# Fitting a helical minibinder to a bacterial monooxygenase

This site on the antibiotic biosynthesis monooxygenase from Cupriavidus sp. SK-4 poses a problem of mixed chemistry. Aromatic, aliphatic and proline side chains lie among charged ones, across helices, strands and loops. A 73-residue minibinder has to cover the nonpolar surface while accommodating the polar groups around it.

Target sequence: MGVNAMPGSGTVIMTTDLRIKENEEQAAIGILDALAASSRAEQGCVSYCYYRAKGDKATYFLLEKWEDKAAFARHRESAHLRSGLDALAALWELPPAFKAWIEA

Starting binder: EEEALRIAERWAERIVEQLRELRESYRDNDDDNDDDDDEFTEEDVEDILDMFIRLFLSLIKYVVKLMEEEERR

The predicted pose of the binder on its target:
């Protein structure tokens, strides 16, 4: 296989800043856990992790890495992402903020 | 009540602001170095826009549910 012959096949690195409504943290954690588990099982998922800010139970940070843009595109079309976003929409204090990254 | 509409308006403003910043990032790529892997591409823009569309759909569904619940009370 000529893997090195595929232009634009670089790793996709995305972060998401989340702020959850007061008293909805348990529900948000349940949804994020399920979303992360399903996402990690996808072909092409390099990592899918989320974290809570120290001392602030409402602030979360999601870091995801995908092997290439095709893997990320399949993730965006998945039922588990759609369901996760729909469930989280009631729990967000502010809309999520997305950011794309490259290796430094 | 009107609270659902205020929430929707505030979120829409924030999303529009992020879309403007995305468009500016794409236009700022005309710095003549075509070998710079730091540049946003059309595929990068499409990927991020797709995430915003999916986010926006979920927010609209939530607002609609909220308006329906307020109506029942």
């Amino acid at each position: 296989m000529g893997v090195n012959a595929m232009p634009g096949s670089g790793t996709v690195i995305m972060t998401t800043d989340l702020r959850i409504k007061e008293n909805e943290e348990q529900a948000a954690i349940g949804i994020l856990d399920a979303l992360a588990a399903s996402s990690r099982a996808e072909q092409g998922c390099v990592s899918y992790c989320y974290y809570r800010a120290k001392g602030d139970k409402a602030t979360y940070f999601l870091l995801e890495k995908w092997e290439d843009k095709a893997a990320f595109a399949r993730h965006r079309e998945s039922a588990h992402l759609r369901s996760g976003l729909d469930a989280l929409a009631a729990l967000w204090e502010l809309p999520p903020a997305f950011k794309a990254w490259i290796e430094a | 009540e009107e609270e659902a509409l205020r929430i929707a308006e505030r979120w829409a403003e924030r999303i529009v602001e992020q879309l403007r910043e995305l468009r500016e990032s794409y236009r700022d790529n005309d710095d003549d170095n075509d070998d710079d892997d730091d540049e946003f591409t059309e595929e990068d823009v499409e990927d991020i826009l797709d995430m915003f569309i999916r986010l926006f759909l979920s927010l609209i569904k939530y607002v609609v549910k909220l308006m329906e619940e307020e109506e029942r009370r």

All structures and binding outcomes here are computed, not measured. Each step modifies the parent sequence, meaning the best design so far, and is compared with it.

## 1. Y62V

Given Y62V, the binder is predicted to bind about as well as before. On binder helix 2, Y62 rests against target A89 and A90 and hydrogen-bonds to target K21. Valine keeps both alanine contacts without the bond, which appears dispensable, though new contacts with target R82 may compensate. The parent stays.

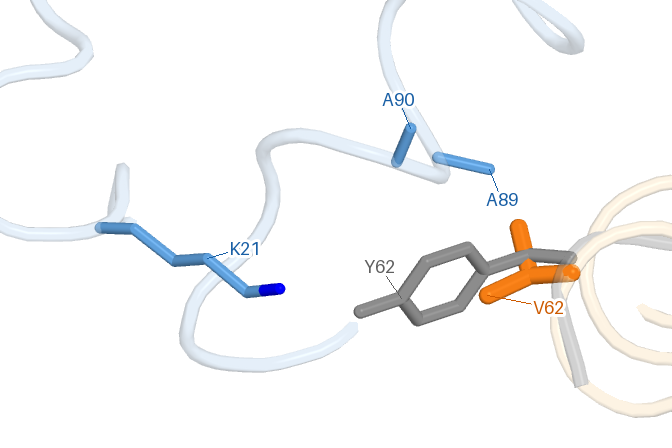
Y62V near target K21, A89 and A90, with the old side chain gray, the new one orange and target residues blue. These views use one predicted model apiece and draw its polar contacts as dashes; the text follows the consensus of the predictions, so the two can differ.

## 2. D47N+Y62K

Versus the parent, D47N+Y62K is modelled as a far weaker binder. Binder D47, on helix 2, forms salt bridges with target K69 and R76 and touches F72. Asparagine removes that charge, while lysine at 62 could repel target K21. The variant has no reliable modelled pose, and neither substitution can be blamed alone. Both are dropped.

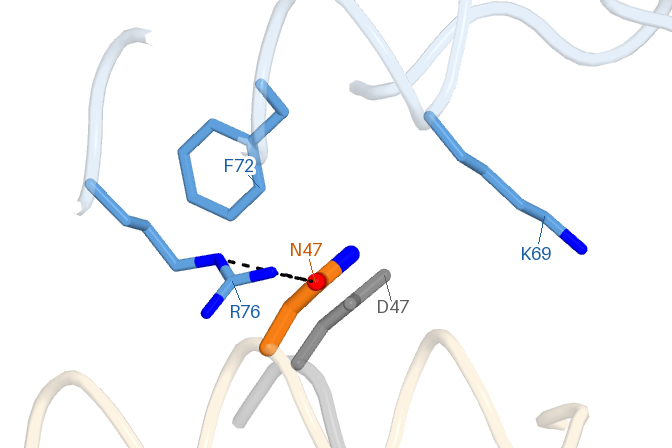
D47N with target K69, F72 and R76.

## 3. D44Y

For D44Y, the predicted outcome is a loss of affinity. Binder D44, early in helix 2, forms a salt bridge with target K69, and the tyrosine variant cannot be placed with confidence. Either lost charge or added bulk could be responsible, and the parent is kept.

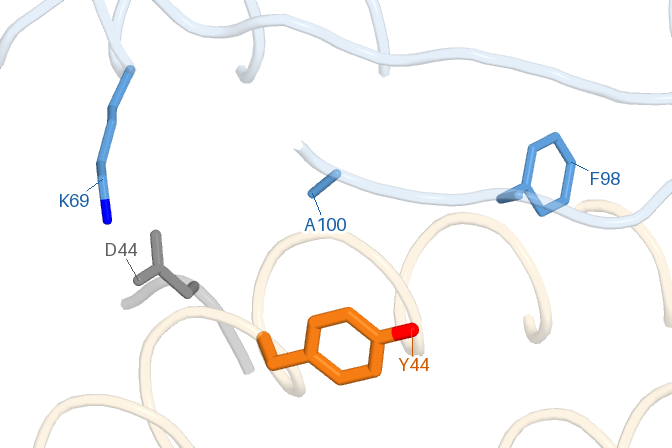
D44Y with target K69, F98 and A100.

## 4. Q18R+R54D

The Q18R+R54D variant is predicted to bind much more weakly than the parent. Binder Q18, on helix 1, touches target A97. Binder R54, on helix 2, lies against target R76 and hydrogen-bonds to its backbone despite their like charges. Aspartate offers the opposite charge but cannot donate that bond. With no dependable pose and two changes, the cause is unresolved, and both are discarded.

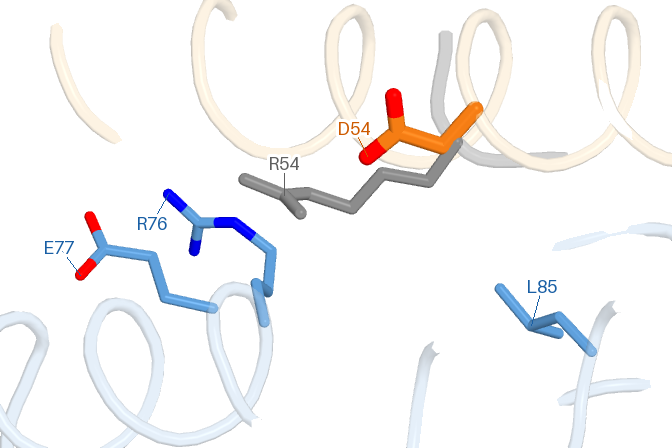
R54D laid onto the earlier design's pose, with target R76, E77 and L85.

## 5. L55E

The sequence containing L55E is expected to bind more loosely. Binder L55, midway along helix 2, nestles against target W92, P96 and F98. No convincing pose emerges with glutamate, plausibly because burying a carboxylate among nonpolar rings is costly. Leucine stays.

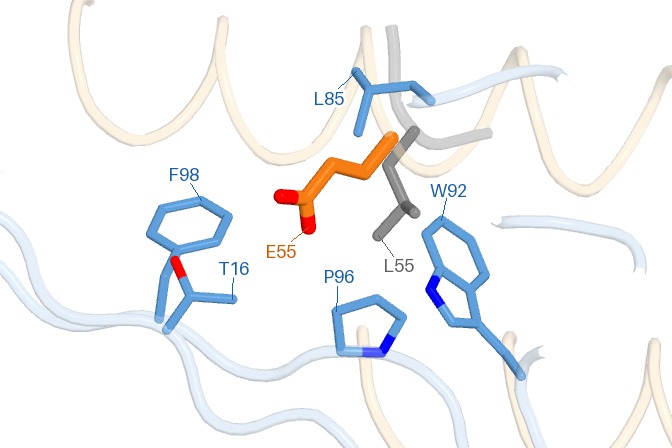
L55E with target T16, L85, W92, P96 and F98.

## 6. E43D

With E43D, the binder is predicted to bind no differently. Both acids touch target K69 from the start of binder helix 2 without forming a salt bridge, so side-chain length seems to matter little here. The substitution is not adopted.

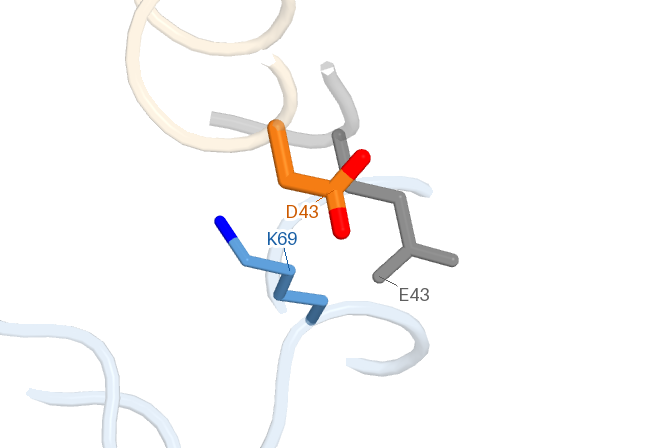
E43D beside target K69.

## 7. L55W

Against the parent, L55W is computed to be an equally good binder. Tryptophan keeps leucine's partners and also reaches target L18, L85 and L88. Elsewhere, some contacts form while binder D47 loses its packing on target R76 and binder Y62 its bond to target K21. The changes may offset one another, and the parent stands.

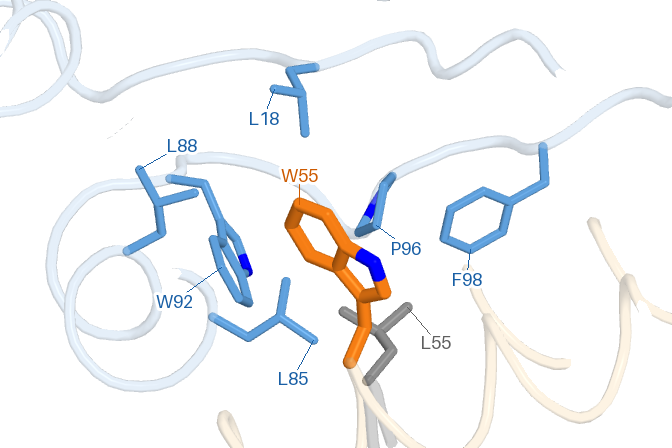
L55W among target L18, L85, L88, W92, P96 and F98.

## 8. D44S

The prediction for D44S is reduced affinity. Serine cannot form the salt bridge to target K69, and the pose becomes uncertain. Since small and large neutral replacements both fare worse, lost charge is the likelier explanation. Binder D44 is retained.

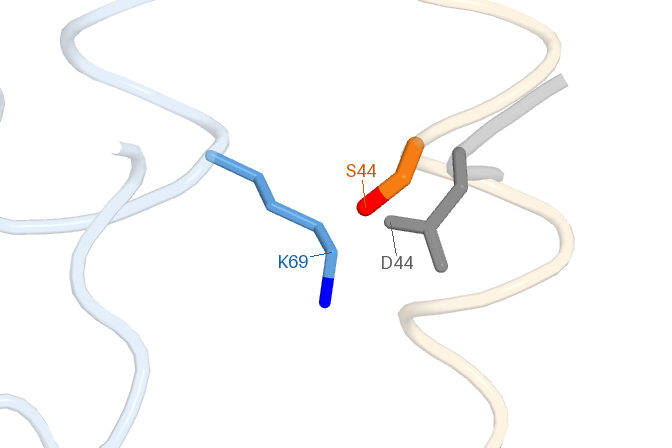
D44S beside target K69.

## 9. D50Y+M51E

D50Y+M51E is modelled as a weaker binder than the parent. On binder helix 2, D50 forms a salt bridge with target R76, and M51 fits against target F72, R76, L81 and F98. The pair removes an ionic partner and puts charge into a largely nonpolar patch. Either could explain the lack of a trustworthy pose, and neither is kept.

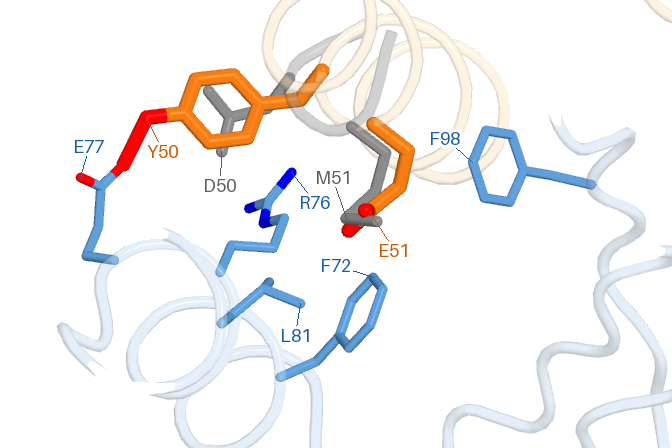
D50Y+M51E with target F72, R76, E77, L81 and F98.

## 10. R14H+E43I

The sequence containing R14H+E43I is expected to bind about as tightly. On binder helix 1, histidine preserves R14's contact with target P95 and adds a hydrogen bond to its backbone. Isoleucine at 43 still touches target K69, suggesting that this position does not need an acid. The parent is unchanged.

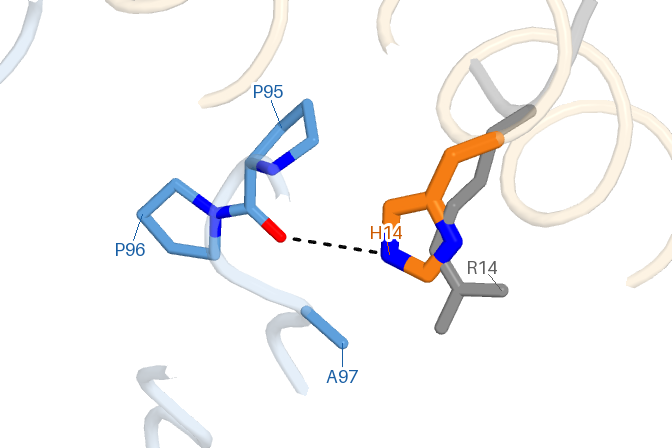
R14H with target P95, P96 and A97.

## 11. L55F

Given L55F, the binder is predicted to hold the target about as well. Phenylalanine keeps target W92, P96 and F98 and adds L85, while binder Y62 again loses its bond to target K21. Extra hydrophobic bulk appears tolerated but unrewarded, so leucine remains.

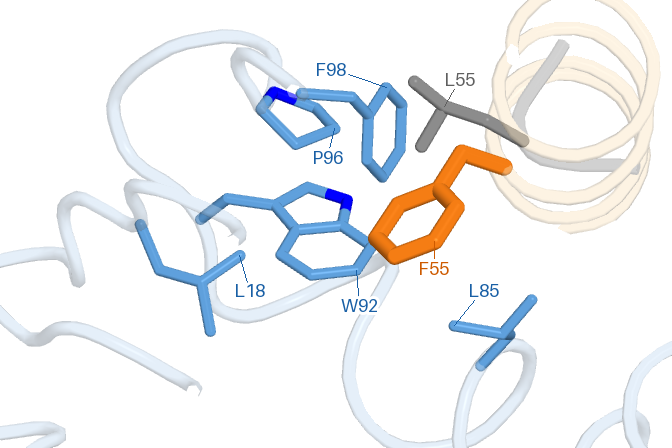
L55F among target L18, L85, W92, P96 and F98.

## 12. M51E

Versus the parent, M51E is expected to be the weaker binder. Replacing methionine alone is enough to leave the pose unreliable. Target R76 could in principle pair with glutamate, but F72, L81 and F98 presumably favor a flexible nonpolar chain. This could account for step 9, leaving the effect of D50Y unknown. Binder M51 stays.

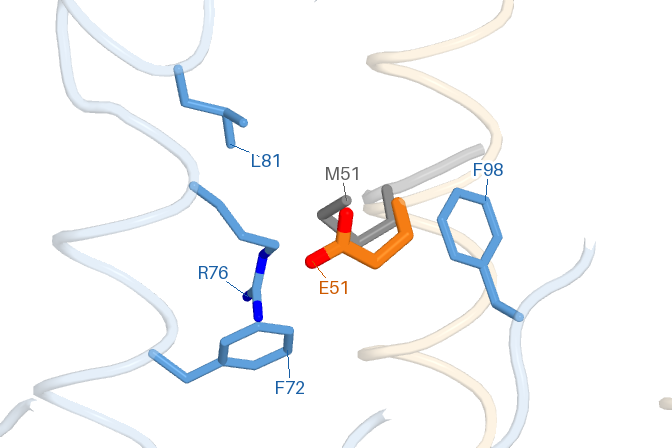
M51E with target F72, R76, L81 and F98.

## 13. L55I+Y62H

For L55I+Y62H, the predicted outcome is little change in affinity. Isoleucine keeps leucine's partners and adds target L85. Histidine, like valine earlier, covers target A89 and A90 without bonding to K21. Both positions seem tolerant of different shapes, and the parent carries on.

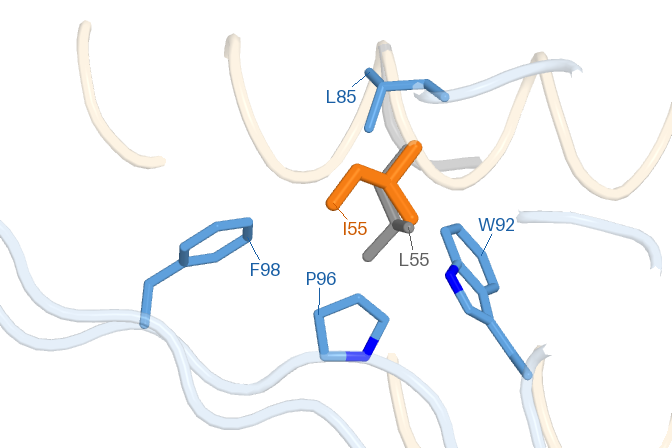
L55I with target L85, W92, P96 and F98.

## 14. F52Y

The F52Y variant is predicted to be a stronger binder than the parent. Binder F52, on helix 2, lies against target F98. Tyrosine preserves that contact and hydrogen-bonds to the backbone of the same strand residue, a plausible source of the gain. Binder S58 and L59 also gain contacts, with target D86 and A89 respectively. F52Y joins the parent sequence.

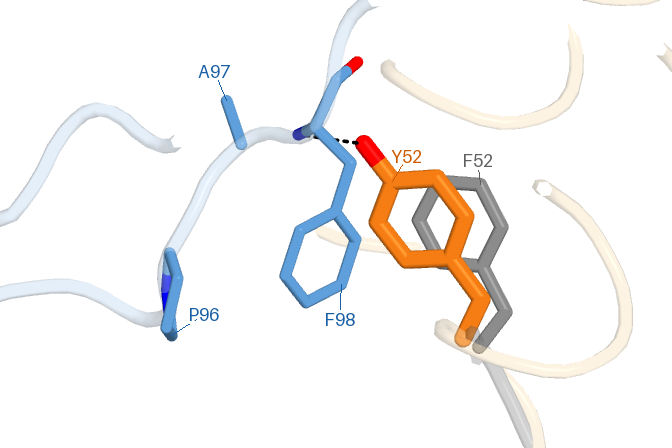
F52Y beside target P96, A97 and F98.

## 15. Q18N

The sequence containing Q18N is expected to bind with similar tightness. The shorter amide still touches target A97 and adds a hydrogen bond to the backbone of target P96. The contacts do not explain why this bond brings no benefit. Glutamine is kept.

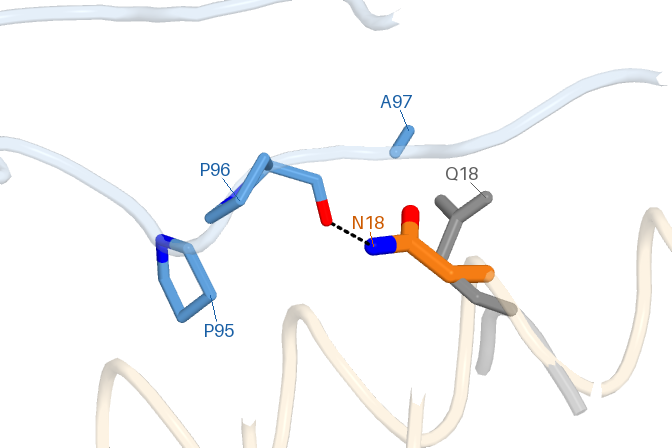
Q18N with target P95, P96 and A97.

## 16. W11N

With W11N, the binder is predicted to bind better. In the current parent, W11 on helix 1 touches target P95. Asparagine keeps that contact and hydrogen-bonds to the backbone of target W92, suggesting that this loop suits a compact polar partner. Binder I7 now reaches target K21 and binder L55 reaches target L85, although binder L59 loses target A89 and P95. W11N is carried forward.

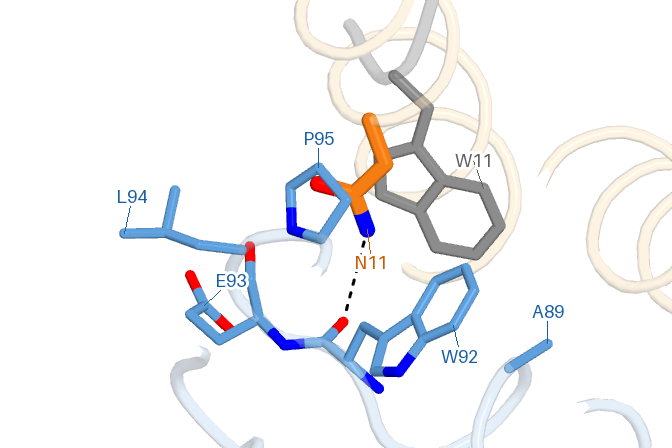
W11N with target A89, W92, E93, L94 and P95.

## 17. R10K+N11L

Against the parent, R10K+N11L is modelled as the weaker binder. Binder R10 forms a salt bridge and a backbone hydrogen bond with target E93, whereas lysine only rests on target L94 and P95. Leucine at 11 keeps target P95 but loses the bond to W92, and binder I7, I15 and Q18 also lose contacts. The missing polar links probably matter, but the two substitutions cannot be separated. Both are dropped.

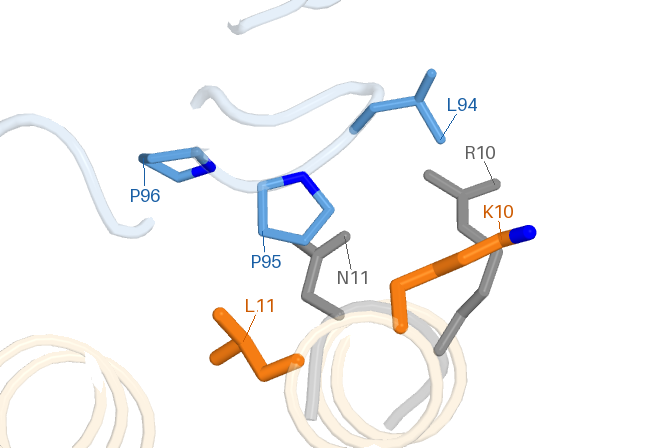
R10K+N11L near target L94, P95 and P96, with the old binder laid onto the new pose.

## 18. S58A+L59Q

For S58A+L59Q, the prediction is a gain of affinity. On binder helix 2, alanine gives up serine's hydrogen bonds to target D86 but still touches L85. Glutamine replaces leucine's nonpolar contact with target W92 by a hydrogen bond, and binder N11 shifts its backbone bond from target W92 to E93. The new bond or alanine's preference for helices may help, though neither substitution is tested alone. Both are kept.

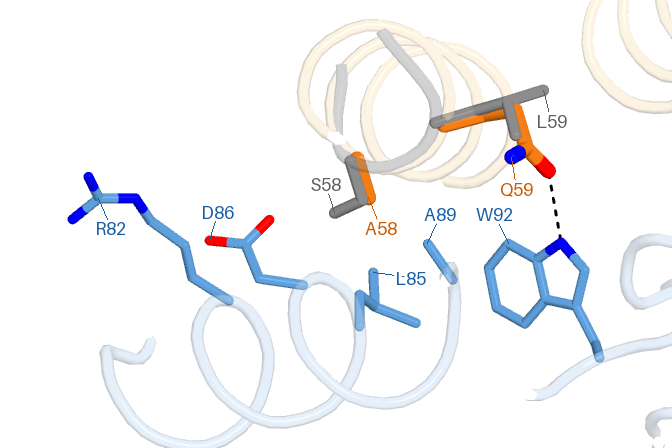
S58A+L59Q with target R82, L85, D86, A89 and W92.

## The resulting design

The best design overall carries W11N+F52Y+S58A+L59Q. It has a confidently modelled interface and is predicted to bind far better than the starting sequence.

Final binder: EEEALRIAERNAERIVEQLRELRESYRDNDDDNDDDDDEFTEEDVEDILDMYIRLFLAQIKYVVKLMEEEERR

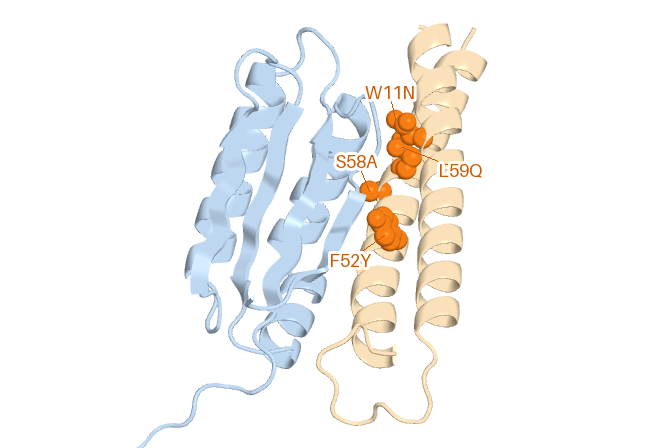
The whole final complex, with the target pale blue, the binder pale orange and side chains that differ from the start as orange spheres.

## What this target wants

The predictions favor a nonpolar center on binder helix 2, with M51 against target F72, L81 and F98, and position 55 against target W92, P96 and F98. Leucine, isoleucine, phenylalanine and tryptophan all appear acceptable at 55. Glutamate is disfavored at both positions.

Beside this center, they favor an acid at binder 44, facing target K69. Binder D47, D50 and R54 around target R76, and binder R10 at target E93, seem worth preserving, though each is changed only in a pair.

The predicted gains accompany particular hydrogen bonds: binder Y52 to the backbone of target F98, binder N11 to the target's W92–E93 backbone, and binder Q59, introduced with A58, to target W92. Binder positions 14, 18, 43 and 62 tolerate some variation. The models favor keeping charge out of the nonpolar center and placing polar groups carefully around it, and they give little reason to add bulk just to touch more of the target.